# Designing a nanobody against a MarR family regulator

The target is a MarR family transcriptional regulator from Streptomycetaceae.

Target sequence: MPTAEPTPPLPPTSAEAPLNADEAPLLPDDAPLNTVDALVQLSFLVQGVLTATGAAHDLSVIQLRLLGVLRDRQAGMLELGRHLGLDKSSMTGLVGRAEKRGLVRRSPSPHDGRAVLVSLTEEGRRLAEEGAEEITRRLTQATAHLGAEGRAELTRLVGTVLRRVGG

Starting nanobody sequence: EVQLVESGGGVVQPGGSLRLSCAASGFTIKRHLMSWVRQAPGKGPEWVSSIGGSSGRTMYADSVKGRFTISRDNSKNTLYLQMNSLRPEDTALYYCAKDNIFTDEPIRSSQGTLVTVSS

Predicted starting complex, target first:
Amino acid sequence: MPTAEPTPPLPPTSAEAPLNADEAPLLPDDAPLNTVDALVQLSFLVQGVLTATGAAHDLSVIQLRLLGVLRDRQAGMLELGRHLGLDKSSMTGLVGRAEKRGLVRRSPSPHDGRAVLVSLTEEGRRLAEEGAEEITRRLTQATAHLGAEGRAELTRLVGTVLRRVGG
Amino acid sequence: EVQLVESGGGVVQPGGSLRLSCAASGFTIKRHLMSWVRQAPGKGPEWVSSIGGSSGRTMYADSVKGRFTISRDNSKNTLYLQMNSLRPEDTALYYCAKDNIFTDEPIRSSQGTLVTVSS
Repeated sequence: MPTAEPTPPLPPTSAEAPLNADEAPLLPDDAPLNTVDALVQLSFLVQGVLTATGAAHDLSVIQLRLLGVLRDRQAGMLELGRHLGLDKSSMTGLVGRAEKRGLVRRSPSPHDGRAVLVSLTEEGRRLAEEGAEEITRRLTQATAHLGAEGRAELTRLVGTVLRRVGG
Repeated sequence: EVQLVESGGGVVQPGGSLRLSCAASGFTIKRHLMSWVRQAPGKGPEWVSSIGGSSGRTMYADSVKGRFTISRDNSKNTLYLQMNSLRPEDTALYYCAKDNIFTDEPIRSSQGTLVTVSS
């Protein structure tokens, strides 16, 4: 049962199977990619953009999300925790660090003097706005090769998924 | 409550001009990246133009550069799209959008304003 042809040297292992060190794609051109893997890989690309944007301003992704949620509101700690998916102690730490950096401030609630509301400072607002612009720029560039028609179709399909999942 | 109301659409001949307006309430437009998006019949939503909140930097899709101008009047909390040299392929429902990148807020639908470019 021997094979008729010699085994050529294999390219580097799958973890290191680059074809070109400078321009190796994550996947070969025209390789089949199932929908689940595509969604997961796309999420890593998006998360990478979010992480890089935050790092440029010495912020974590969750810190950027805190600032983003606060752009149009003041909010109590419980409400913020619900939006960010964080428990009380994690929220307290997050807000405390943001306050120490001068990005948010606390103020008494006008309807309950024992409650506090968290709001953006001008610097916090500036960073949230700069982050949104940078993420928009980076993701627009990452999808530019699809052309206008390709991006429109991607948006339509993603929108269909999000309307069914998020309601 | 966030609301966006578009107006200024209509029927125009090729080469004509229209100015779209987007009146915003429930938030301050200068604090957000604001965009115009269009959707032609049977096609997906296509990004047209954006203006940065703090930067005021404008960005345009290649298909509209040199013909469309995005602007805003912060005192009226209103976004504009000046559309010149209109072409049949600009025919679409146009709507404005506030950025939603870092928030879990629901994306709110709006009616949009219809632009039809035909002879």

All structures and binding effects described here are computed, and none is measured.

## CDR3 and CDR2 against the target's helices

Problem 1. What does D104P do in the binder's CDR3 loop (numbering sequentially along each chain)?

Solution. Predicted affinity falls. Asp104 hydrogen-bonds to target His83, whereas proline finds no lasting partner, and binder His32 also loses its hydrogen bond to target Arg71. The lost bonds or proline's rigid backbone may be responsible. The starting design remains the current lead.

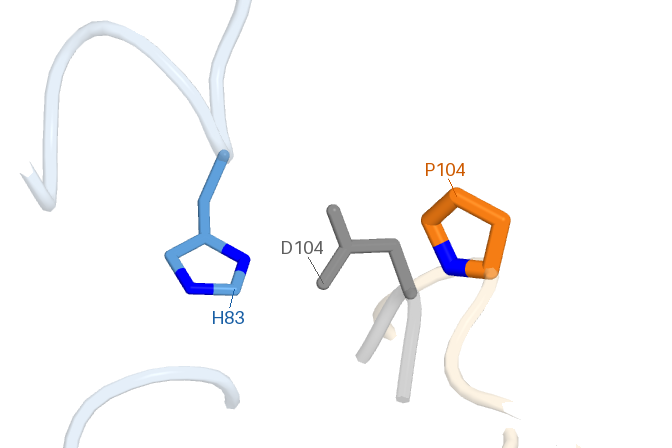
D104P beside target His83, with the old side chain in gray, the new one in orange and target residues in blue. These views use one predicted model apiece and draw its polar contacts as dashes; the text follows the consensus of the predictions, so the two can differ.

Problem 2. How does the binder respond to G53D in CDR2?

Solution. Computed binding goes down, so Gly53 stays. Its backbone hydrogen-bonds to target Glu133. Aspartate loses that bond and lies against target Glu129, where the two negative charges probably repel. Hydrogen bonds from binder Ser54 to Glu129 and from binder His32 to target Arg71 also disappear, although binder Thr103 gains contact with target Val69.

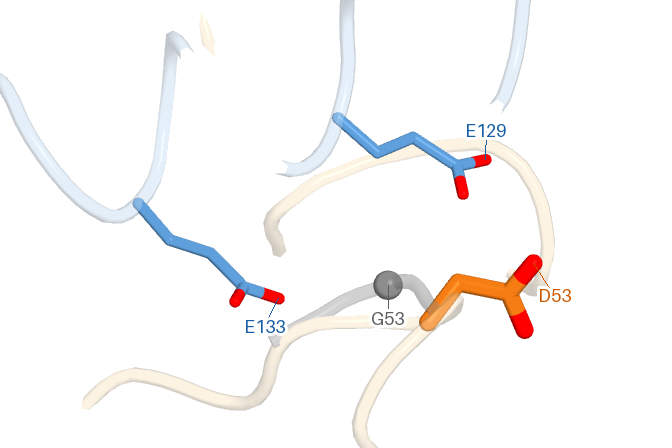
G53D with target Glu129 and Glu133.

Problem 3. What follows from F102R in CDR3?

Solution. Predicted binding is far weaker, and the edit is dropped. Phe102 nestles among target Leu64, Arg65, Gly68, Gly131, Ala132 and Ile135. With arginine, the binder cannot be placed reliably, plausibly because this mostly nonpolar pocket suits a charged group poorly.

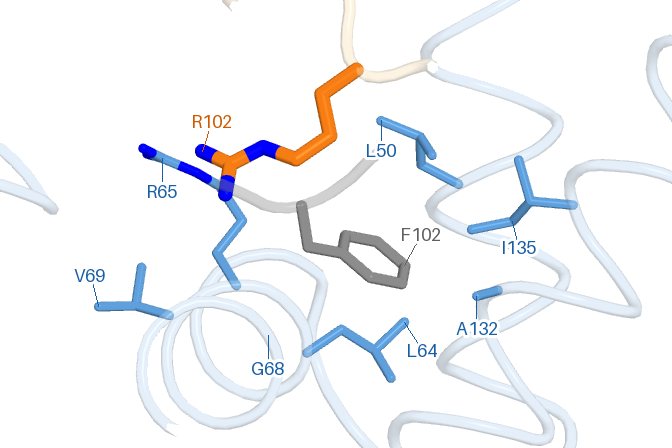
F102R laid onto the earlier pose, with target Leu64, Arg65, Gly68, Ala132 and Ile135.

Problem 4. What happens when R31N, G53H, F102V and T103W alter all three binding loops?

Solution. The set is expected to reduce affinity greatly and is discarded. In the current lead, Arg31 touches target Arg125, Gly53 bonds to target Glu133, Phe102 fills the pocket and Thr103 grazes target Val69. The variant has no dependable binding geometry. Losing the ring at 102 is a plausible cause, but no edit is isolated.

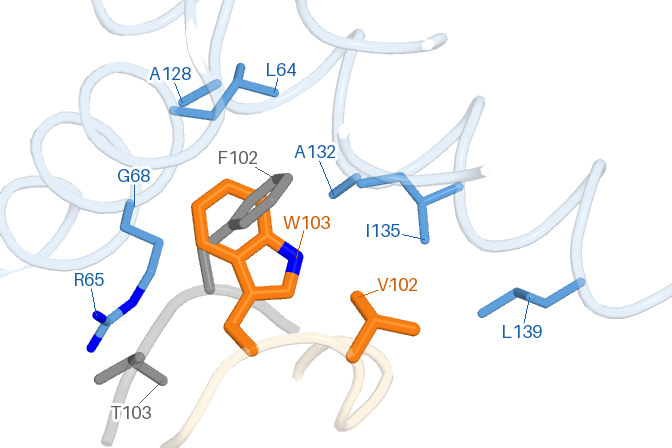
F102V and T103W superimposed on the earlier pose, near target Leu64, Arg65, Ala132 and Ile135.

## Around target Arg125, Glu129 and the pocket

Problem 5. What is the effect of R31W in CDR1?

Solution. Predicted affinity is essentially unchanged, so Arg31 stays. Tryptophan keeps the contact with target Arg125, removes a pairing of positive charges and adds a backbone hydrogen bond to target Arg71. These contacts do not explain why no gain follows.

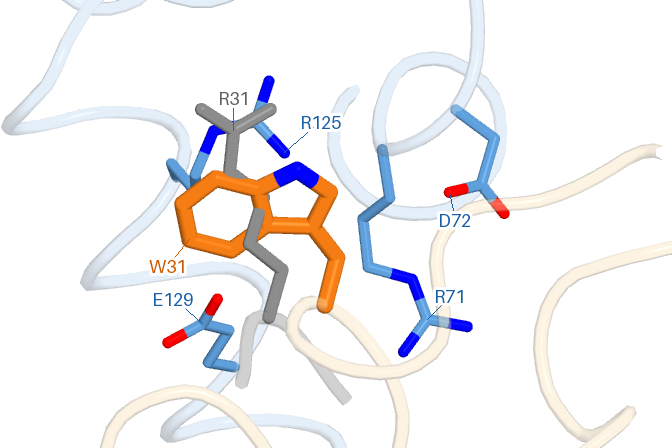
R31W among target Arg71, Asp72, Arg125 and Glu129.

Problem 6. How does F102I in CDR3 fare?

Solution. It is predicted to destabilize the complex and is not kept. Of phenylalanine's target partners, isoleucine retains only Leu64 and Gly68. At target Arg71, binder Arg31 gains a backbone hydrogen bond while binder His32 loses its bond. Nonpolar character alone seems insufficient: the ring probably matters because it spans both walls of the pocket.

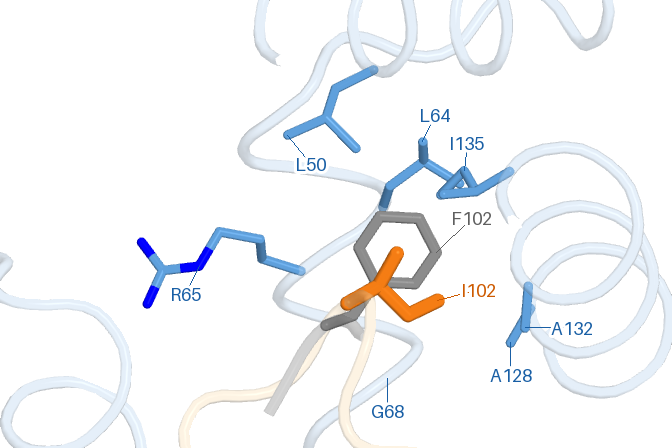
F102I with target Leu64, Arg65, Gly68, Ala132 and Ile135.

Problem 7. What comes of adding a methyl group to CDR2 through G53A?

Solution. Predicted affinity rises, and G53A enters the current lead. Alanine preserves the backbone hydrogen bond to target Glu133 and adds packing against target Glu129. A small, neutral side chain apparently gains this contact without the repulsion that aspartate would bring.

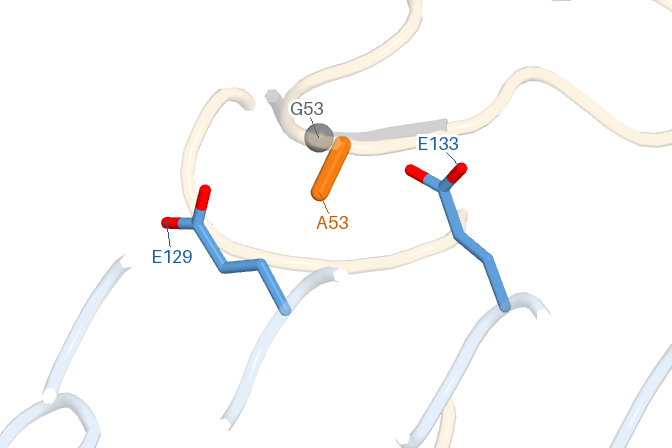
G53A next to target Glu129 and Glu133.

Problem 8. How do K30A, G52D, I101R and F102L, spread across the loops, act together?

Solution. Computed binding drops sharply, and none is retained. Beforehand, binder Lys30 and Gly52 only skim target Glu129 and Glu133, respectively, while binder Ile101 and Phe102 both press against target Ala132 and Ile135. The variant's placement is uncertain. New charge and a missing ring at the nonpolar patch could both contribute, as could an acid beside Glu133.

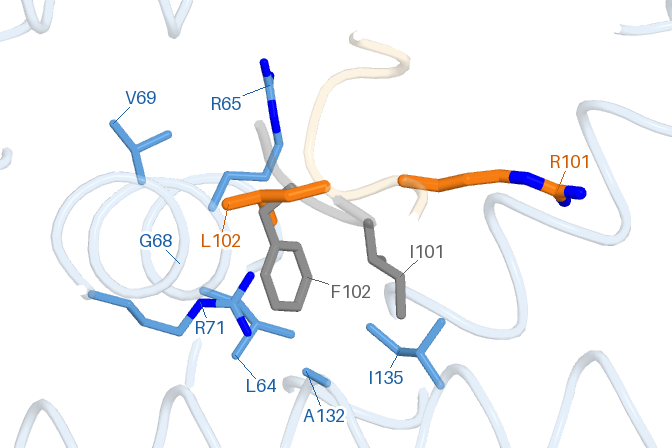
F102L and I101R overlaid on the earlier pose, with target Leu64, Arg71, Ala132 and Ile135.

Problem 9. What results from T28N and R31H in CDR1, S54R in CDR2 and I101L in CDR3?

Solution. The combination is expected to enhance affinity, and all four edits join the current lead. Ser54 makes only glancing contact, but Arg54 forms salt bridges with target Glu122 and Glu129 and rests on target Arg126. His31 replaces a like-charge pairing at target Arg125 with hydrogen bonds to that residue and Glu129.

Leu101 keeps isoleucine's contacts with target Ala132 and Ile135, and Asn28, unlike threonine, just reaches target Asp72. Better charge matching is a likely reason, though no single edit can be credited.

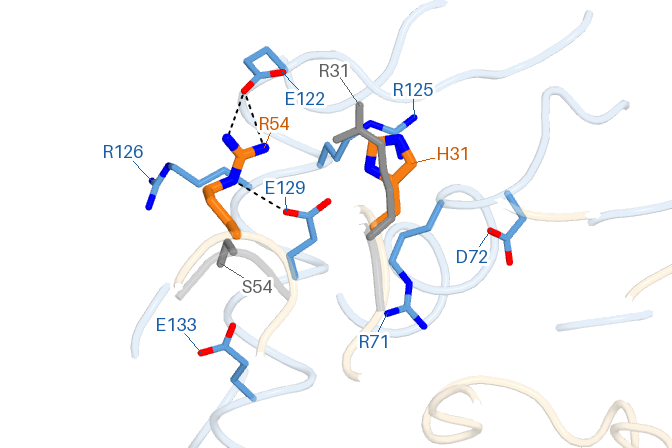
S54R and R31H with target Glu122, Arg125, Arg126 and Glu129.

## The flanks of CDR3 and the acidic patch

Problem 10. What does T103Q do in CDR3?

Solution. Predicted affinity falls steeply, so Thr103 stays. Threonine lightly touches target Arg65 and Val69, while glutamine holds no contact. The neighboring binder Phe102 loses its backbone hydrogen bond to Arg65 and its packing against target Arg71 and Ala132. Threonine, branched close to the backbone, may help position that ring.

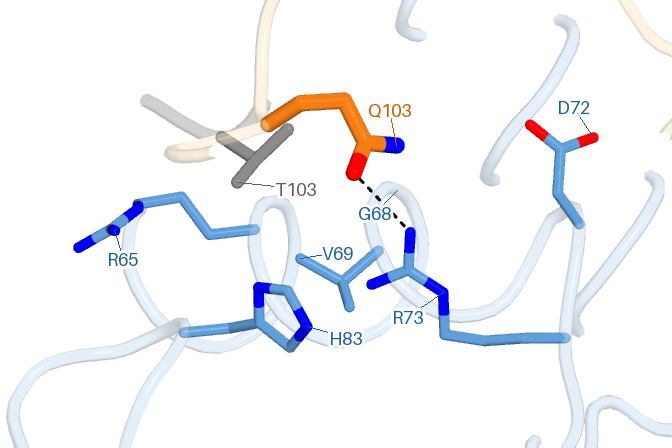
T103Q near target Arg65, Gly68, Val69 and Asp72.

Problem 11. What if N28G, S55D, M59L and D104W are combined in and beside the loops?

Solution. Predicted binding is much weaker, and the set is dropped. Where Asp104 grazes target His83, Trp104 covers target Val69, Arg73, Ala75, Glu79, Leu80 and His83. However, the binder shifts, and its Phe102 loses the bond to target Arg65 and contact with target Arg71.

Asp55 puts a negative charge beside target Glu133, serine's former hydrogen-bond partner, while Gly28 and Leu59 give up faint contacts. The new packing apparently cannot offset these disruptions.

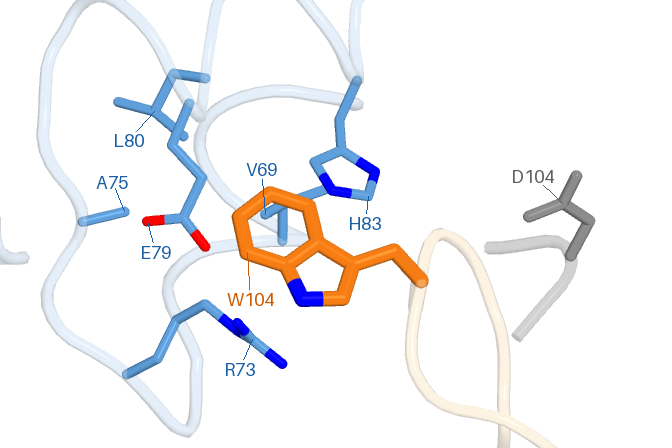
D104W with the old binder laid onto the new pose, showing target Val69, Arg73, Ala75, Glu79, Leu80 and His83.

Problem 12. How does G52D in CDR2 behave alone?

Solution. It is expected to reduce affinity, so Gly52 remains. Glycine scarcely meets target Glu133. Aspartate presses against that acid while forming a salt bridge with target Arg137. Binder Leu33 and Ser55 lose their contacts with Glu133, and binder Phe102 its bond to target Arg65. Repulsion and crowding probably outweigh the new bridge.

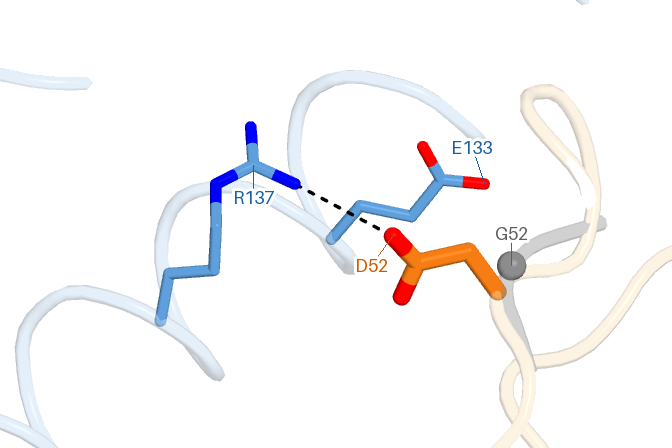
G52D with target Glu133 and Arg137.

Problem 13. What follows from D99Y at the start of CDR3?

Solution. The edit is predicted to destabilize the complex severely and is left out. Asp99 forms a salt bridge with target Arg71, which bulky, neutral tyrosine cannot reproduce. No trustworthy pose emerges, suggesting that the charge pair or its compact fit anchors the loop.

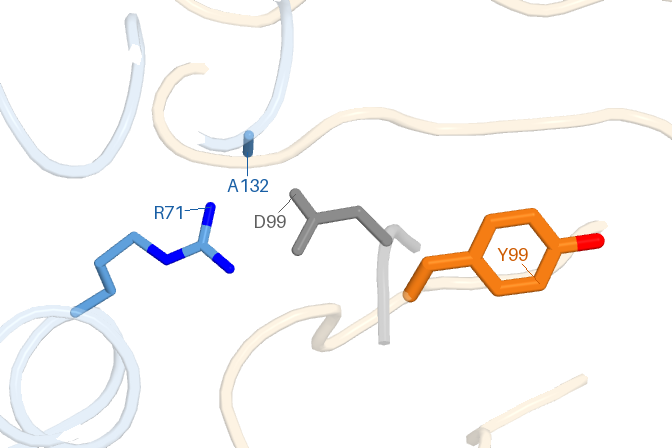
D99Y beside target Arg71 and Ala132.

Problem 14. What is the joint effect of H31R and H32S in CDR1 with R54S and S55R in CDR2?

Solution. Computed binding goes far down, and the current lead stands. Arg31 again faces the like charge of target Arg125. Ser32 loses histidine's hydrogen bonds and packing at target Arg71 and Asp72. Ser54 offers a hydrogen bond to target Glu129 in place of arginine's salt bridges. Arg55 trades a hydrogen bond to target Glu133 for a bridge to target Glu130, seemingly too little compensation.

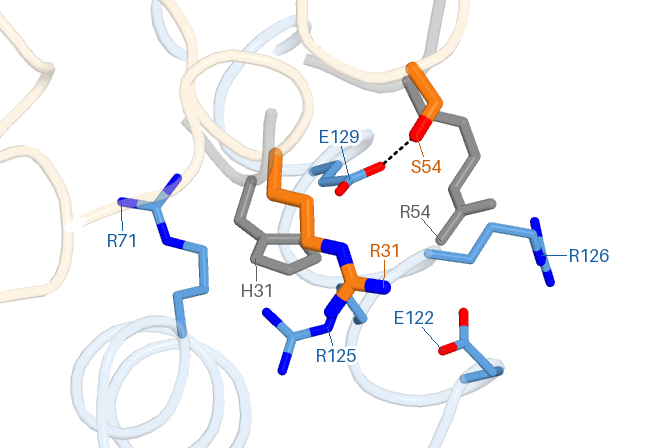
H31R and R54S among target Glu122, Arg125, Arg126 and Glu129.

## CDR1 and the rim of the interface

Problem 15. How does the binder respond to I29F in CDR1?

Solution. Predicted affinity rises greatly, and Phe29 is carried forward. Neither side chain makes steady contact with the target, so the effect is probably indirect, perhaps through reshaping the loop. Binder Asn28 now hydrogen-bonds to the backbone of target Arg71 and, through its own backbone, to target Asp72. Binder His31 also settles against Arg71. Meanwhile, binder Ala53 loses its bond to target Glu133, and binder Arg54 leaves target Arg126.

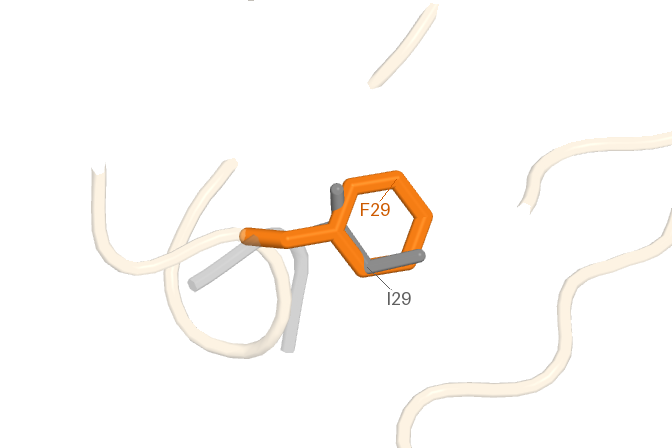
I29F, with no target residue near enough to be drawn.

Problem 16. What does reversing a CDR3 charge through D104R do?

Solution. Computed binding holds about level, and Asp104 stays. Aspartate only brushes target Arg65 and His83 in the current lead. Arginine brings a like charge near Arg65, while binder Glu105 loses a hydrogen bond to His83 and binder Leu33 loses contact with target Ala132. This loosely engaged position appears to tolerate either charge.

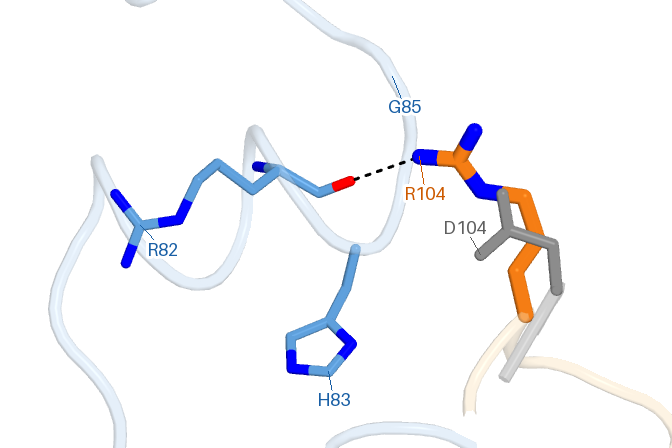
D104R near target Arg82, His83 and Gly85.

Problem 17. What happens with N28T, L33A, A53G and D104I across the three loops?

Solution. Predicted binding is far weaker, and the edits are discarded. Thr28 keeps the backbone bond to target Asp72 but loses asparagine's bond to target Arg71. Ala33 gives up leucine's packing against target Ala132, Glu133 and Thr136. Gly53 exchanges packing on target Glu129 for a backbone hydrogen bond, and Ile104 loses aspartate's light contacts. Binder Trp47 and Met59 also part from target Thr140 and Arg137, respectively. Reduced packing plausibly contributes, but the edits cannot be separated.

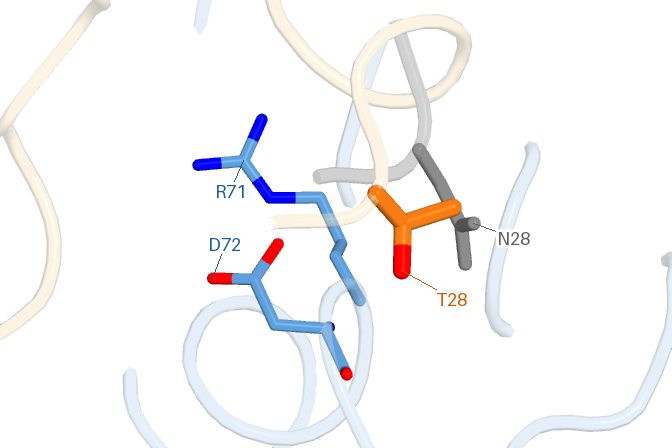
N28T with target Arg71 and Asp72.

## What this target wants from a binder

The best design comes from trial 15 and carries T28N, I29F, R31H, G53A, S54R and I101L. Its interface is modelled with confidence, and its predicted binding is far stronger than the starting design's.

Final sequence: EVQLVESGGGVVQPGGSLRLSCAASGFNFKHHLMSWVRQAPGKGPEWVSSIGARSGRTMYADSVKGRFTISRDNSKNTLYLQMNSLRPEDTALYYCAKDNLFTDEPIRSSQGTLVTVSS

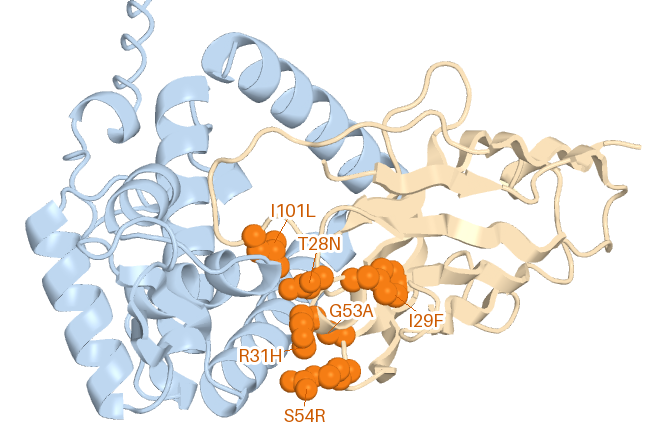
The final complex, with the target pale blue, the binder pale orange and side chains that differ from the start as orange spheres.

In CDR3, the predictions favor an aromatic Phe102 in the pocket between target Leu64 and Ile135, flanked by leucine or isoleucine at 101 and threonine at 103. Target Arg71 and Asp72 are best met by the binder's acidic Asp99 and hydrogen-bonding Asn28 and His32, with Phe29 probably supporting CDR1.

Along the target helix bearing Glu129 and Glu133, the predictions favor nonpolar bulk at binder position 33, small neutral residues at 52 and 53, and a hydrogen-bonding serine at 55. Binder His31 and Arg54 also suit this surface, though their support comes from combined edits.

The predictions argue against acids at binder positions 52, 53 and probably 55, against proline at 104, and against the tested replacements of Asp99, Phe102 and Thr103. They also suggest judging each edit by its effect on neighboring residues, since a side chain with little target contact can still matter greatly.